A helical minibinder on a VOC family protein

The starting design was a 94-residue minibinder that laid its first two helices, and the loop between them, against a VOC family protein from Alphaproteobacteria. No binding was measured: every structure and outcome here is a computational prediction.

The target sequence: MALFDVPMNPSSPFADLRGDHSGVRVPDLDAAVEWYTKTLDFRLTATTEAVGLDWVFLSPPNDDSVSIELAAGPGATDRLGGGDLEGSLKVHGWHHFCWRVVNIEATLAELKRRGVKIVAGPLEYAPIKRRGALFADPWGNLFEIIQDV

The starting binder: SKEKARRSFRLAGYLFKNQPPSSASSIAQLMIRVLKKHMPDKKLSDKFAKEFGKIKEEANAPNLSEREKRRIMRRGKRLHRRAGRRFFRKYLKQ

In silico complex, binder last:
């Protein structure tokens, strides 16, 4: 279902763009890999070393088209305002990444059972015909889950 | 530290056991990183880093069958177990 009734533009020089991944700087690569693989059942799909950092790609259990890319190594400091909804809304920049789910209540129940911090929702976003919720990883990076209604 | 090294080593074991076979190259690379970063016995670390390097190379070969991927993953798991026995006896054991 289209979110808005706005035509695509297949003649754009950018018409071949597709989503691929989002990058996240983490302070401890092994702890992050452990959390995403054990808690969210993510799959480790690639690793590399570049620019003095370690990089890891993790994909959802059943989707090869999208990844979270973790980057770890020296030279970074914590973001201001992370870790909760109120503080996160006071900082410019990337706010969250979103996963689509079929049954938001079932997904939230499993996240809670696994000890994941639920930050907001579920809430109905009536103008876009979606239900959504936010959860956080242990480092305060925010993720949304949405269900089409 | 010893605790961080122990934790990182155990993570790789969990990954070898629970990740799909296609992840073997990436898990081997994580083991090489653990061996280089956290283990003070350079001779022993270099030995196992070379062996995990072979797992990584084999896992990156083109056109592997699913059976071949599973075989490489099992070899990685066995190698991790052998490395663990050597490092826990010599370095990580109190």
């Amino acid at each position: 279902m289209a979110l808005f009734d706005v035509p695509m533009n297949p003649s754009s020089p950018f018409a071949d763009l597709r989503g691929d991944h989002s990058g996240v700087r983490v302070p401890d690569l092994d702890a992050a890999v452990e959390w995403y693989t054990k808690t969210l059942d993510f799959r480790l799909t690639a690793t590399t070393e570049a620019v003095g950092l370690d990089w890891v790609f993790l994909s959802p259990p059943n989707d090869d088209s999208v990844s979270i890319e973790l980057a770890a190594g020296p030279g970074a400091t914590d973001r201001l305002g992370g870790g909760d909804l109120e503080g996160s809304l006071k900082v410019h920049g990337w706010h969250h990444f979103c996963w689509r789910v079929v049954n938001i209540e079932a997904t939230l129940a499993e996240l809670k059972r696994r000890g994941v911090k639920i930050v907001a929702g579920p809430l109905e976003y009536a103008p876009i015909k979606r239900r959504g919720a936010l959860f956080a990883d242990p480092w305060g990076n925010l993720f949304e889950i949405i269900q089409d209604v | 530290s010893k605790e961080k090294a122990r934790r990182s080593f155990r993570l790789a074991g969990y990954l070898f056991k629970n990740q799909p076979p296609s992840s073997a190259s990436s898990i081997a690379q994580l083991m090489i990183r653990v061996l280089k970063k956290h283990m003070p016995d350079k001779k022993l670390s270099d030995k196992f880093a070379k062996e995990f390097g072979k797992i990584k190379e084999e896992a990156n070969a083109p056109n592997l069958s699913e059976r071949e991927k599973r075989r490489i993953m099992r070899r990685g798991k066995r190698l991790h177990r052998r490395a663990g026995r050597r490092f826990f006896r010599k370095y990580l054991k109190q």

The binder's first helix lay along a target helix, with Ser8 hydrogen-bonded to the target's Asp30, Leu11 against Asp30, Val33 and Glu34, Tyr14 on Lys38 and Leu15 on Thr37. From the binder's loop, Gln19 hydrogen-bonded to the backbone of the target's Phe42 and Leu44, and Pro20 rested on Arg43. The second helix followed a target strand past Leu44 and Thr47. This design was the first reference, the best so far, on which new mutations were made.

Round one combined Arg7→His in the first helix with Gln29→Phe in the second. The arginine had only grazed the target's Glu34, and the glutamine had rested on Thr47. The pair outperformed the start in silico and became the reference. His7 hydrogen-bonded to Glu34, while Phe29 spread across the target's Thr47, Thr48, Glu49 and Asp54. A broad ring plausibly covers a strand surface better than a slender amide, though either mutation could have supplied the gain.

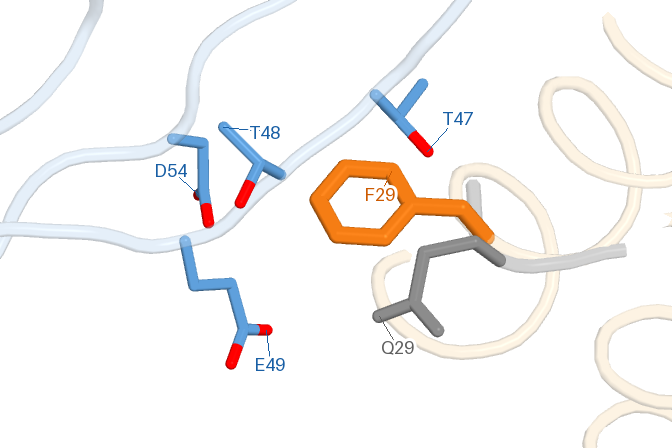
Gln29→Phe, with the old side chain in gray, the new one in orange, and the target's Thr47, Thr48, Glu49 and Asp54 in blue. These views use one predicted model apiece and draw its polar contacts as dashes; the text goes by what most predictions agree on, which may be fewer bonds.

Round two tried Ser8→His and Leu30→Lys. The serine had bonded to the target's Asp30, and the leucine had lightly brushed Leu29, Asp30, Val33 and Leu44. The variant scored far below the reference. It had no reliable pose, so its contacts could not be read. A charge facing that largely hydrophobic patch may have been costly, as may the bulkier histidine.

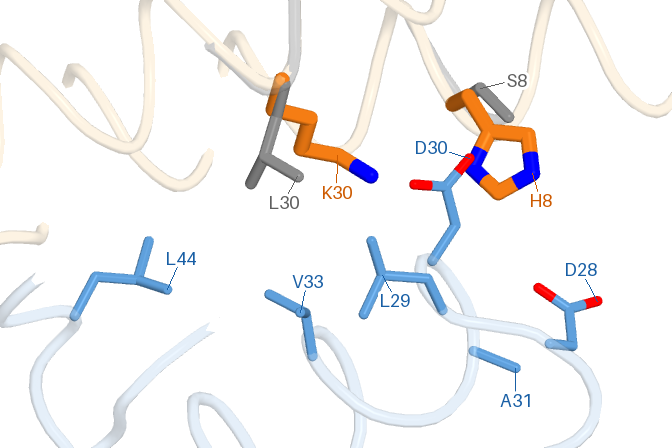
Leu30→Lys and Ser8→His, laid onto the earlier design's pose near the target's Leu29, Asp30, Val33 and Leu44.

Round three brought Ala12→Tyr in the first helix and Arg33→Lys in the second. The alanine had made no lasting contact, while the arginine had touched the target's Leu29 and formed salt bridges with Asp30 and Asp54. The calculation strongly favored this pair, and it became the reference. Tyr12 packed against Asp30 and hydrogen-bonded to it, and Lys33 bridged Glu49 and Asp54. The binder's Leu30 also settled onto the target's Leu29 and Val33. The two mutations seemed to divide the acidic residues between them, so neither could take sole credit.

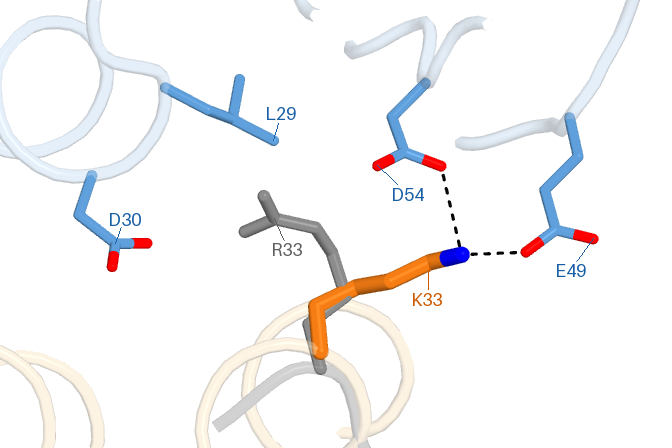
Arg33→Lys among the target's Leu29, Asp30, Glu49 and Asp54.

In round four, Leu11→Asn replaced a side chain lying on the target's Asp30 and Glu34, and Lys33→Asn replaced the partner of Glu49 and Asp54. This was predicted to impair binding severely. Asn11 still touched Glu34 and bonded to Lys38, and Asn33 bonded to Asp54. Those hydrogen bonds probably made poor substitutes for leucine's packing and lysine's salt bridges.

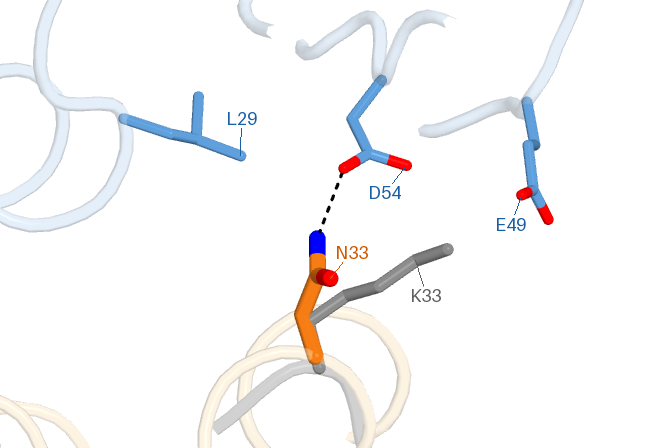
Lys33→Asn near the target's Leu29, Glu49 and Asp54.

Round five paired Ser8→Asp, at the hydrogen bond to the target's Asp30, with Phe29→Leu, where the ring covered Thr47 through Glu49 and Asp54. The variant underperformed in silico. Asp8 put a negative charge beside Asp30, and Leu29 of the binder scarcely reached Thr47. Both repulsion and lost coverage were plausible causes.

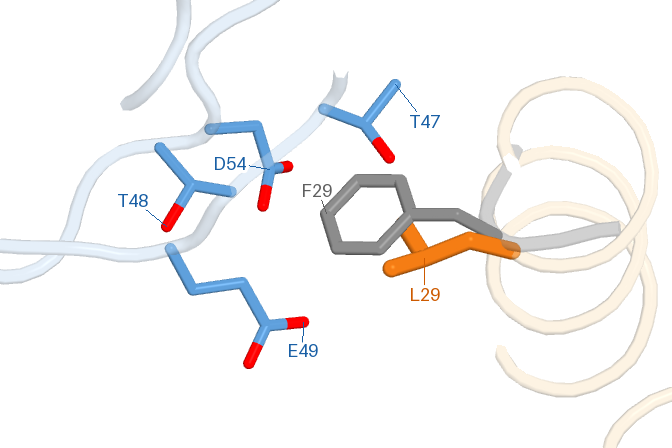
Phe29→Leu over the target's Thr47, Thr48, Glu49 and Asp54.

Round six made Tyr12→Val and Asp41→Ser. The tyrosine had held the target's Asp30, while the binder's Asp41, in a loop, had no regular partner. The result was expected to be a weaker binder. Neither new residue kept contact with the target, so the likelier cause was the loss of tyrosine's reach and hydroxyl.

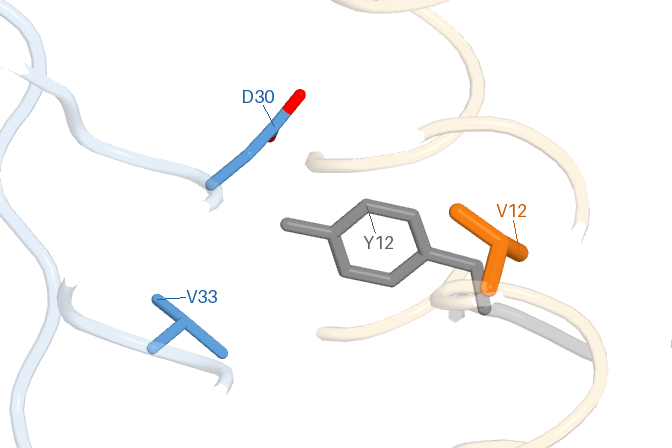
Tyr12→Val near the target's Asp30 and Val33.

Round seven introduced Phe29→Lys, at the ring on the target's strand, and Arg74→Lys, at a fourth-helix position without steady target contact. The calculation heavily disfavored it. Lys74 stayed uninvolved, and Lys29 only skimmed Thr47, Thr48 and Glu49. Despite the acids nearby, a positive charge apparently could not replace the ring.

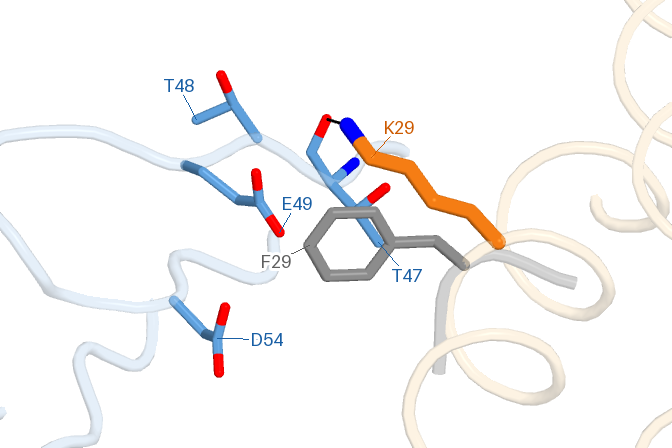
Phe29→Lys beside the target's Thr47, Thr48, Glu49 and Asp54.

Round eight changed the second helix with Ser26→Met and Phe29→Ser. Ser26 had hydrogen-bonded to the backbone of the target's Ala46, and Phe29 had covered the neighboring surface. The pair scored far below the reference. Met26 lay along Leu44 through Thr47, but Ser29 hardly touched Thr47, and the binder's Leu30 left its hydrophobic partners Leu29 and Val33. Methionine's added contacts seemingly did not make up for these losses.

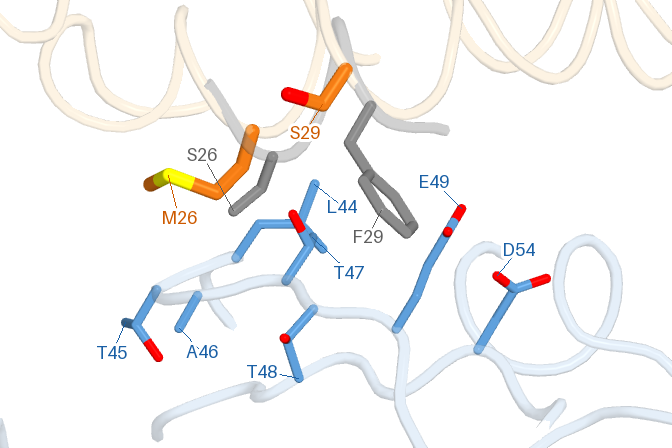
Ser26→Met and Phe29→Ser along the target's Leu44 through Glu49, with Asp54.

Round nine took Tyr14→Gly, where the ring lay on the target's Lys38, together with Pro20→Asn, where the proline lay on Arg43. A much weaker binder was predicted. Both contacts vanished. Glycine also tends to destabilize helices, and losing proline can loosen a loop, either of which may have added to the cost.

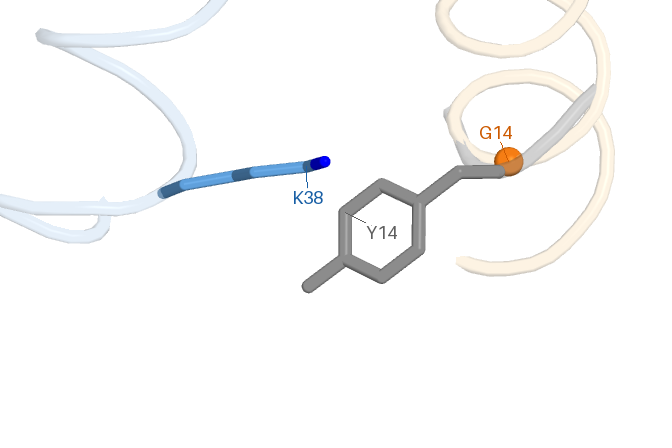
Tyr14→Gly beside the target's Lys38.

In round ten the mutations were Leu11→Arg, at the contact with the target's Asp30 and Glu34, and Phe29→Leu, over the strand. The variant underperformed badly in silico, and no dependable pose emerged. Phe29→Leu had been part of a milder loss in round five, which cast suspicion on the arginine, even with acidic neighbors on offer.

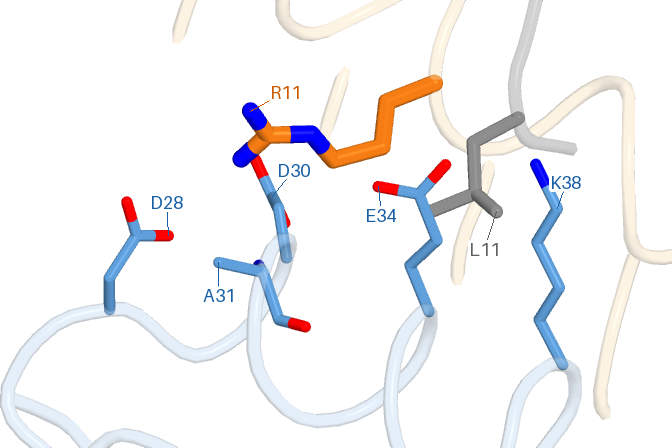
Leu11→Arg near the target's Asp30, Glu34 and Lys38.

Round eleven combined Tyr12→Ile with Phe29→Ser, replacing the rings on the target's Asp30 and on its strand. It was strongly disfavored by the calculation. Ile12 found no stable contact, Ser29 just grazed Thr47, and the binder's Lys4 lost a salt bridge to the target's Asp28. Like valine, isoleucine seemed unable to stand in for tyrosine.

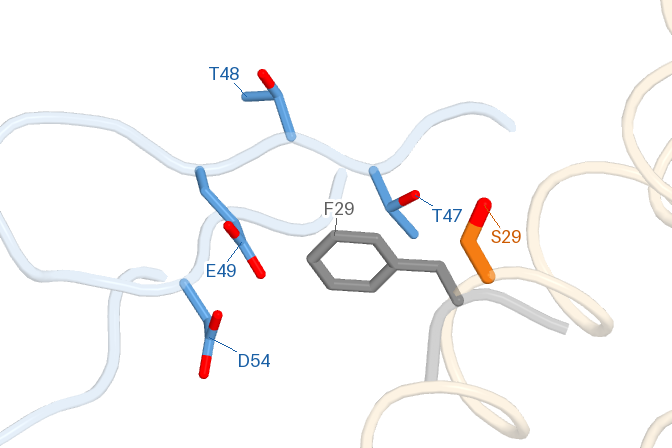
Phe29→Ser facing the target's Thr47, Thr48, Glu49 and Asp54.

Round twelve tried Ser8→Thr and Ser26→Pro, at the serines bonded to the target's Asp30 and Ala46 backbone. It scored about level with the reference, which was kept. Thr8 packed on Asp30, and Pro26 on Leu44, Thr45 and Ala46. Both hydrogen bonds were gone, suggesting that compact packing could serve about as well.

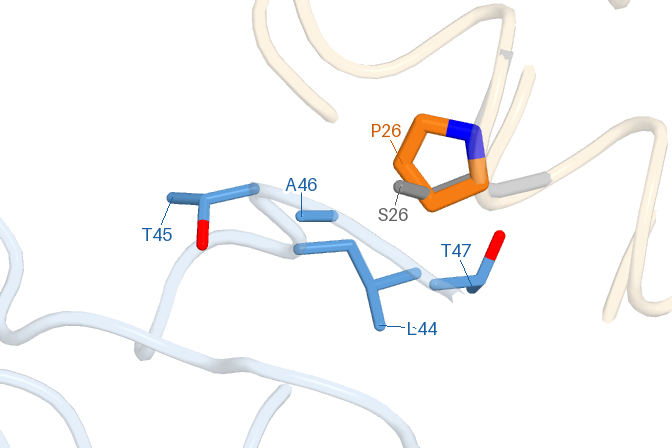
Ser26→Pro against the target's Leu44, Thr45, Ala46 and Thr47.

Round thirteen joined Phe29→Lys to Lys33→Arg, altering both residues that touched the target's Glu49 and Asp54. This was predicted to impair binding. Lys29 lay on Thr48 and Glu49, while Arg33 returned to bridging Asp30 and Asp54. The missing ring was again a likely cause, though the contacts did not clearly explain why the loss was milder than in round seven.

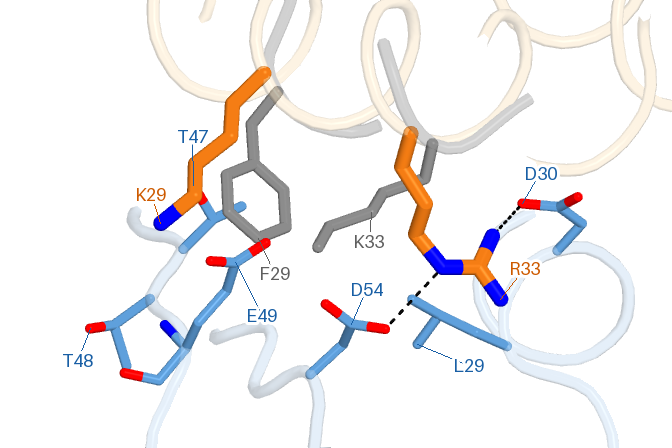
Phe29→Lys and Lys33→Arg near the target's Asp30, Thr48, Glu49 and Asp54.

Round fourteen made Leu11→Ile and Tyr14→His, at the first helix's contacts with the target's Asp30, Glu34 and Lys38. The variant scored below the reference. Ile11 kept leucine's partners, but His14 lost Lys38, pointing tentatively to the smaller ring.

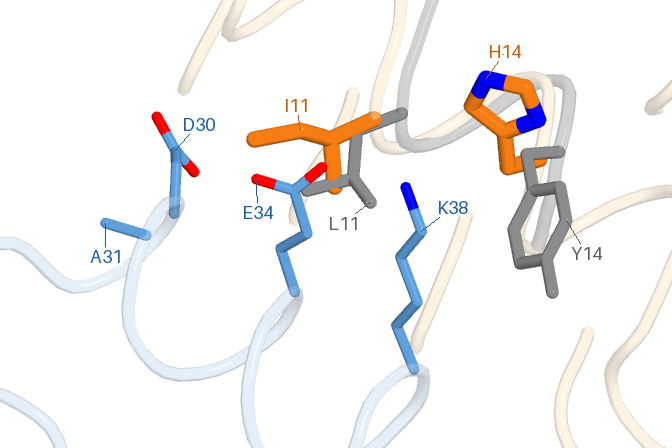
Leu11→Ile and Tyr14→His beside the target's Asp30, Glu34 and Lys38.

Round fifteen paired Ser26→Ala, at the bond to the target's Ala46 backbone, with Phe29→Ser, over the strand. It was expected to bind more weakly. Ala26 packed on Leu44 and Ala46, and Ser29 touched only Thr47. The drop was smaller than in round eight, which differed only in having methionine at 26, so that position appeared to prefer a small residue.

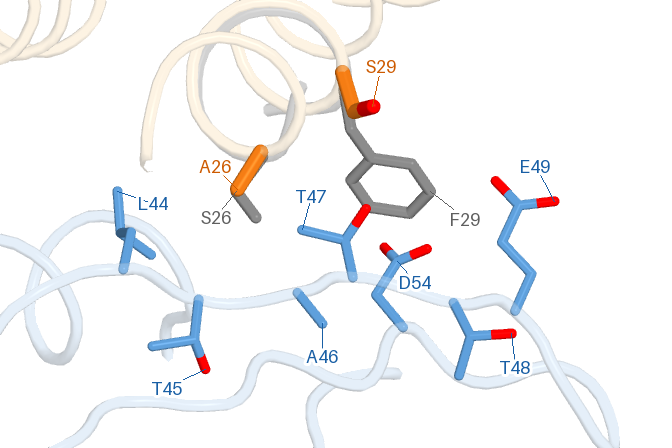
Ser26→Ala and Phe29→Ser along the target's Leu44 through Glu49, with Asp54.

The best design was therefore that of round three, carrying Arg7→His, Ala12→Tyr, Gln29→Phe and Arg33→Lys. It far outperformed the start in silico, with a confidently predicted interface.

Its sequence: SKEKARHSFRLYGYLFKNQPPSSASSIAFLMIKVLKKHMPDKKLSDKFAKEFGKIKEEANAPNLSEREKRRIMRRGKRLHRRAGRRFFRKYLKQ

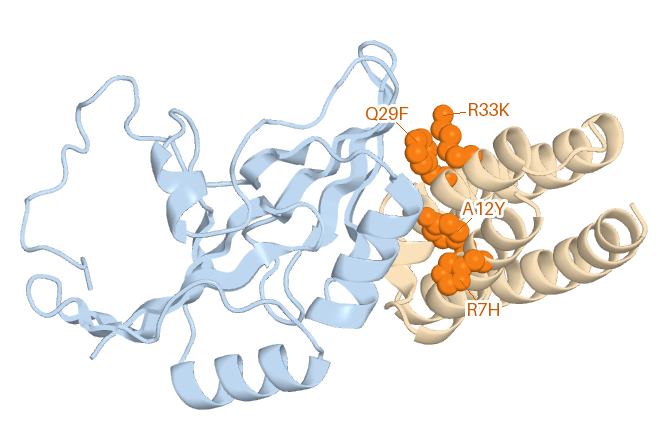
The final complex, with the target in pale blue, the binder in pale orange, and side chains that differ from the start as orange spheres.

Along the target's helix, the predictions favored a binder with tyrosine at 12 reaching Asp30, a leucine-like residue at 11 against Asp30 and Glu34, and tyrosine at 14 on Lys38. His7 bonded to Glu34, though it was never tested alone, and the loop's Gln19 and Pro20 held the stretch from the target's Phe42 to Leu44.

Along the strand, they favored phenylalanine at binder position 29, since every variant that gave it up fared worse, with lysine at 33 for the target's Glu49 and Asp54 and leucine at 30 for its hydrophobic patch. Positions 8 and 26 suited compact side chains. With the caution that mutations always came in pairs, the predictions argued against shrinking the aromatics, placing an acid beside the target's Asp30, adding bulk at 8 or 26, and putting charges at binder positions 11, 29 or 30.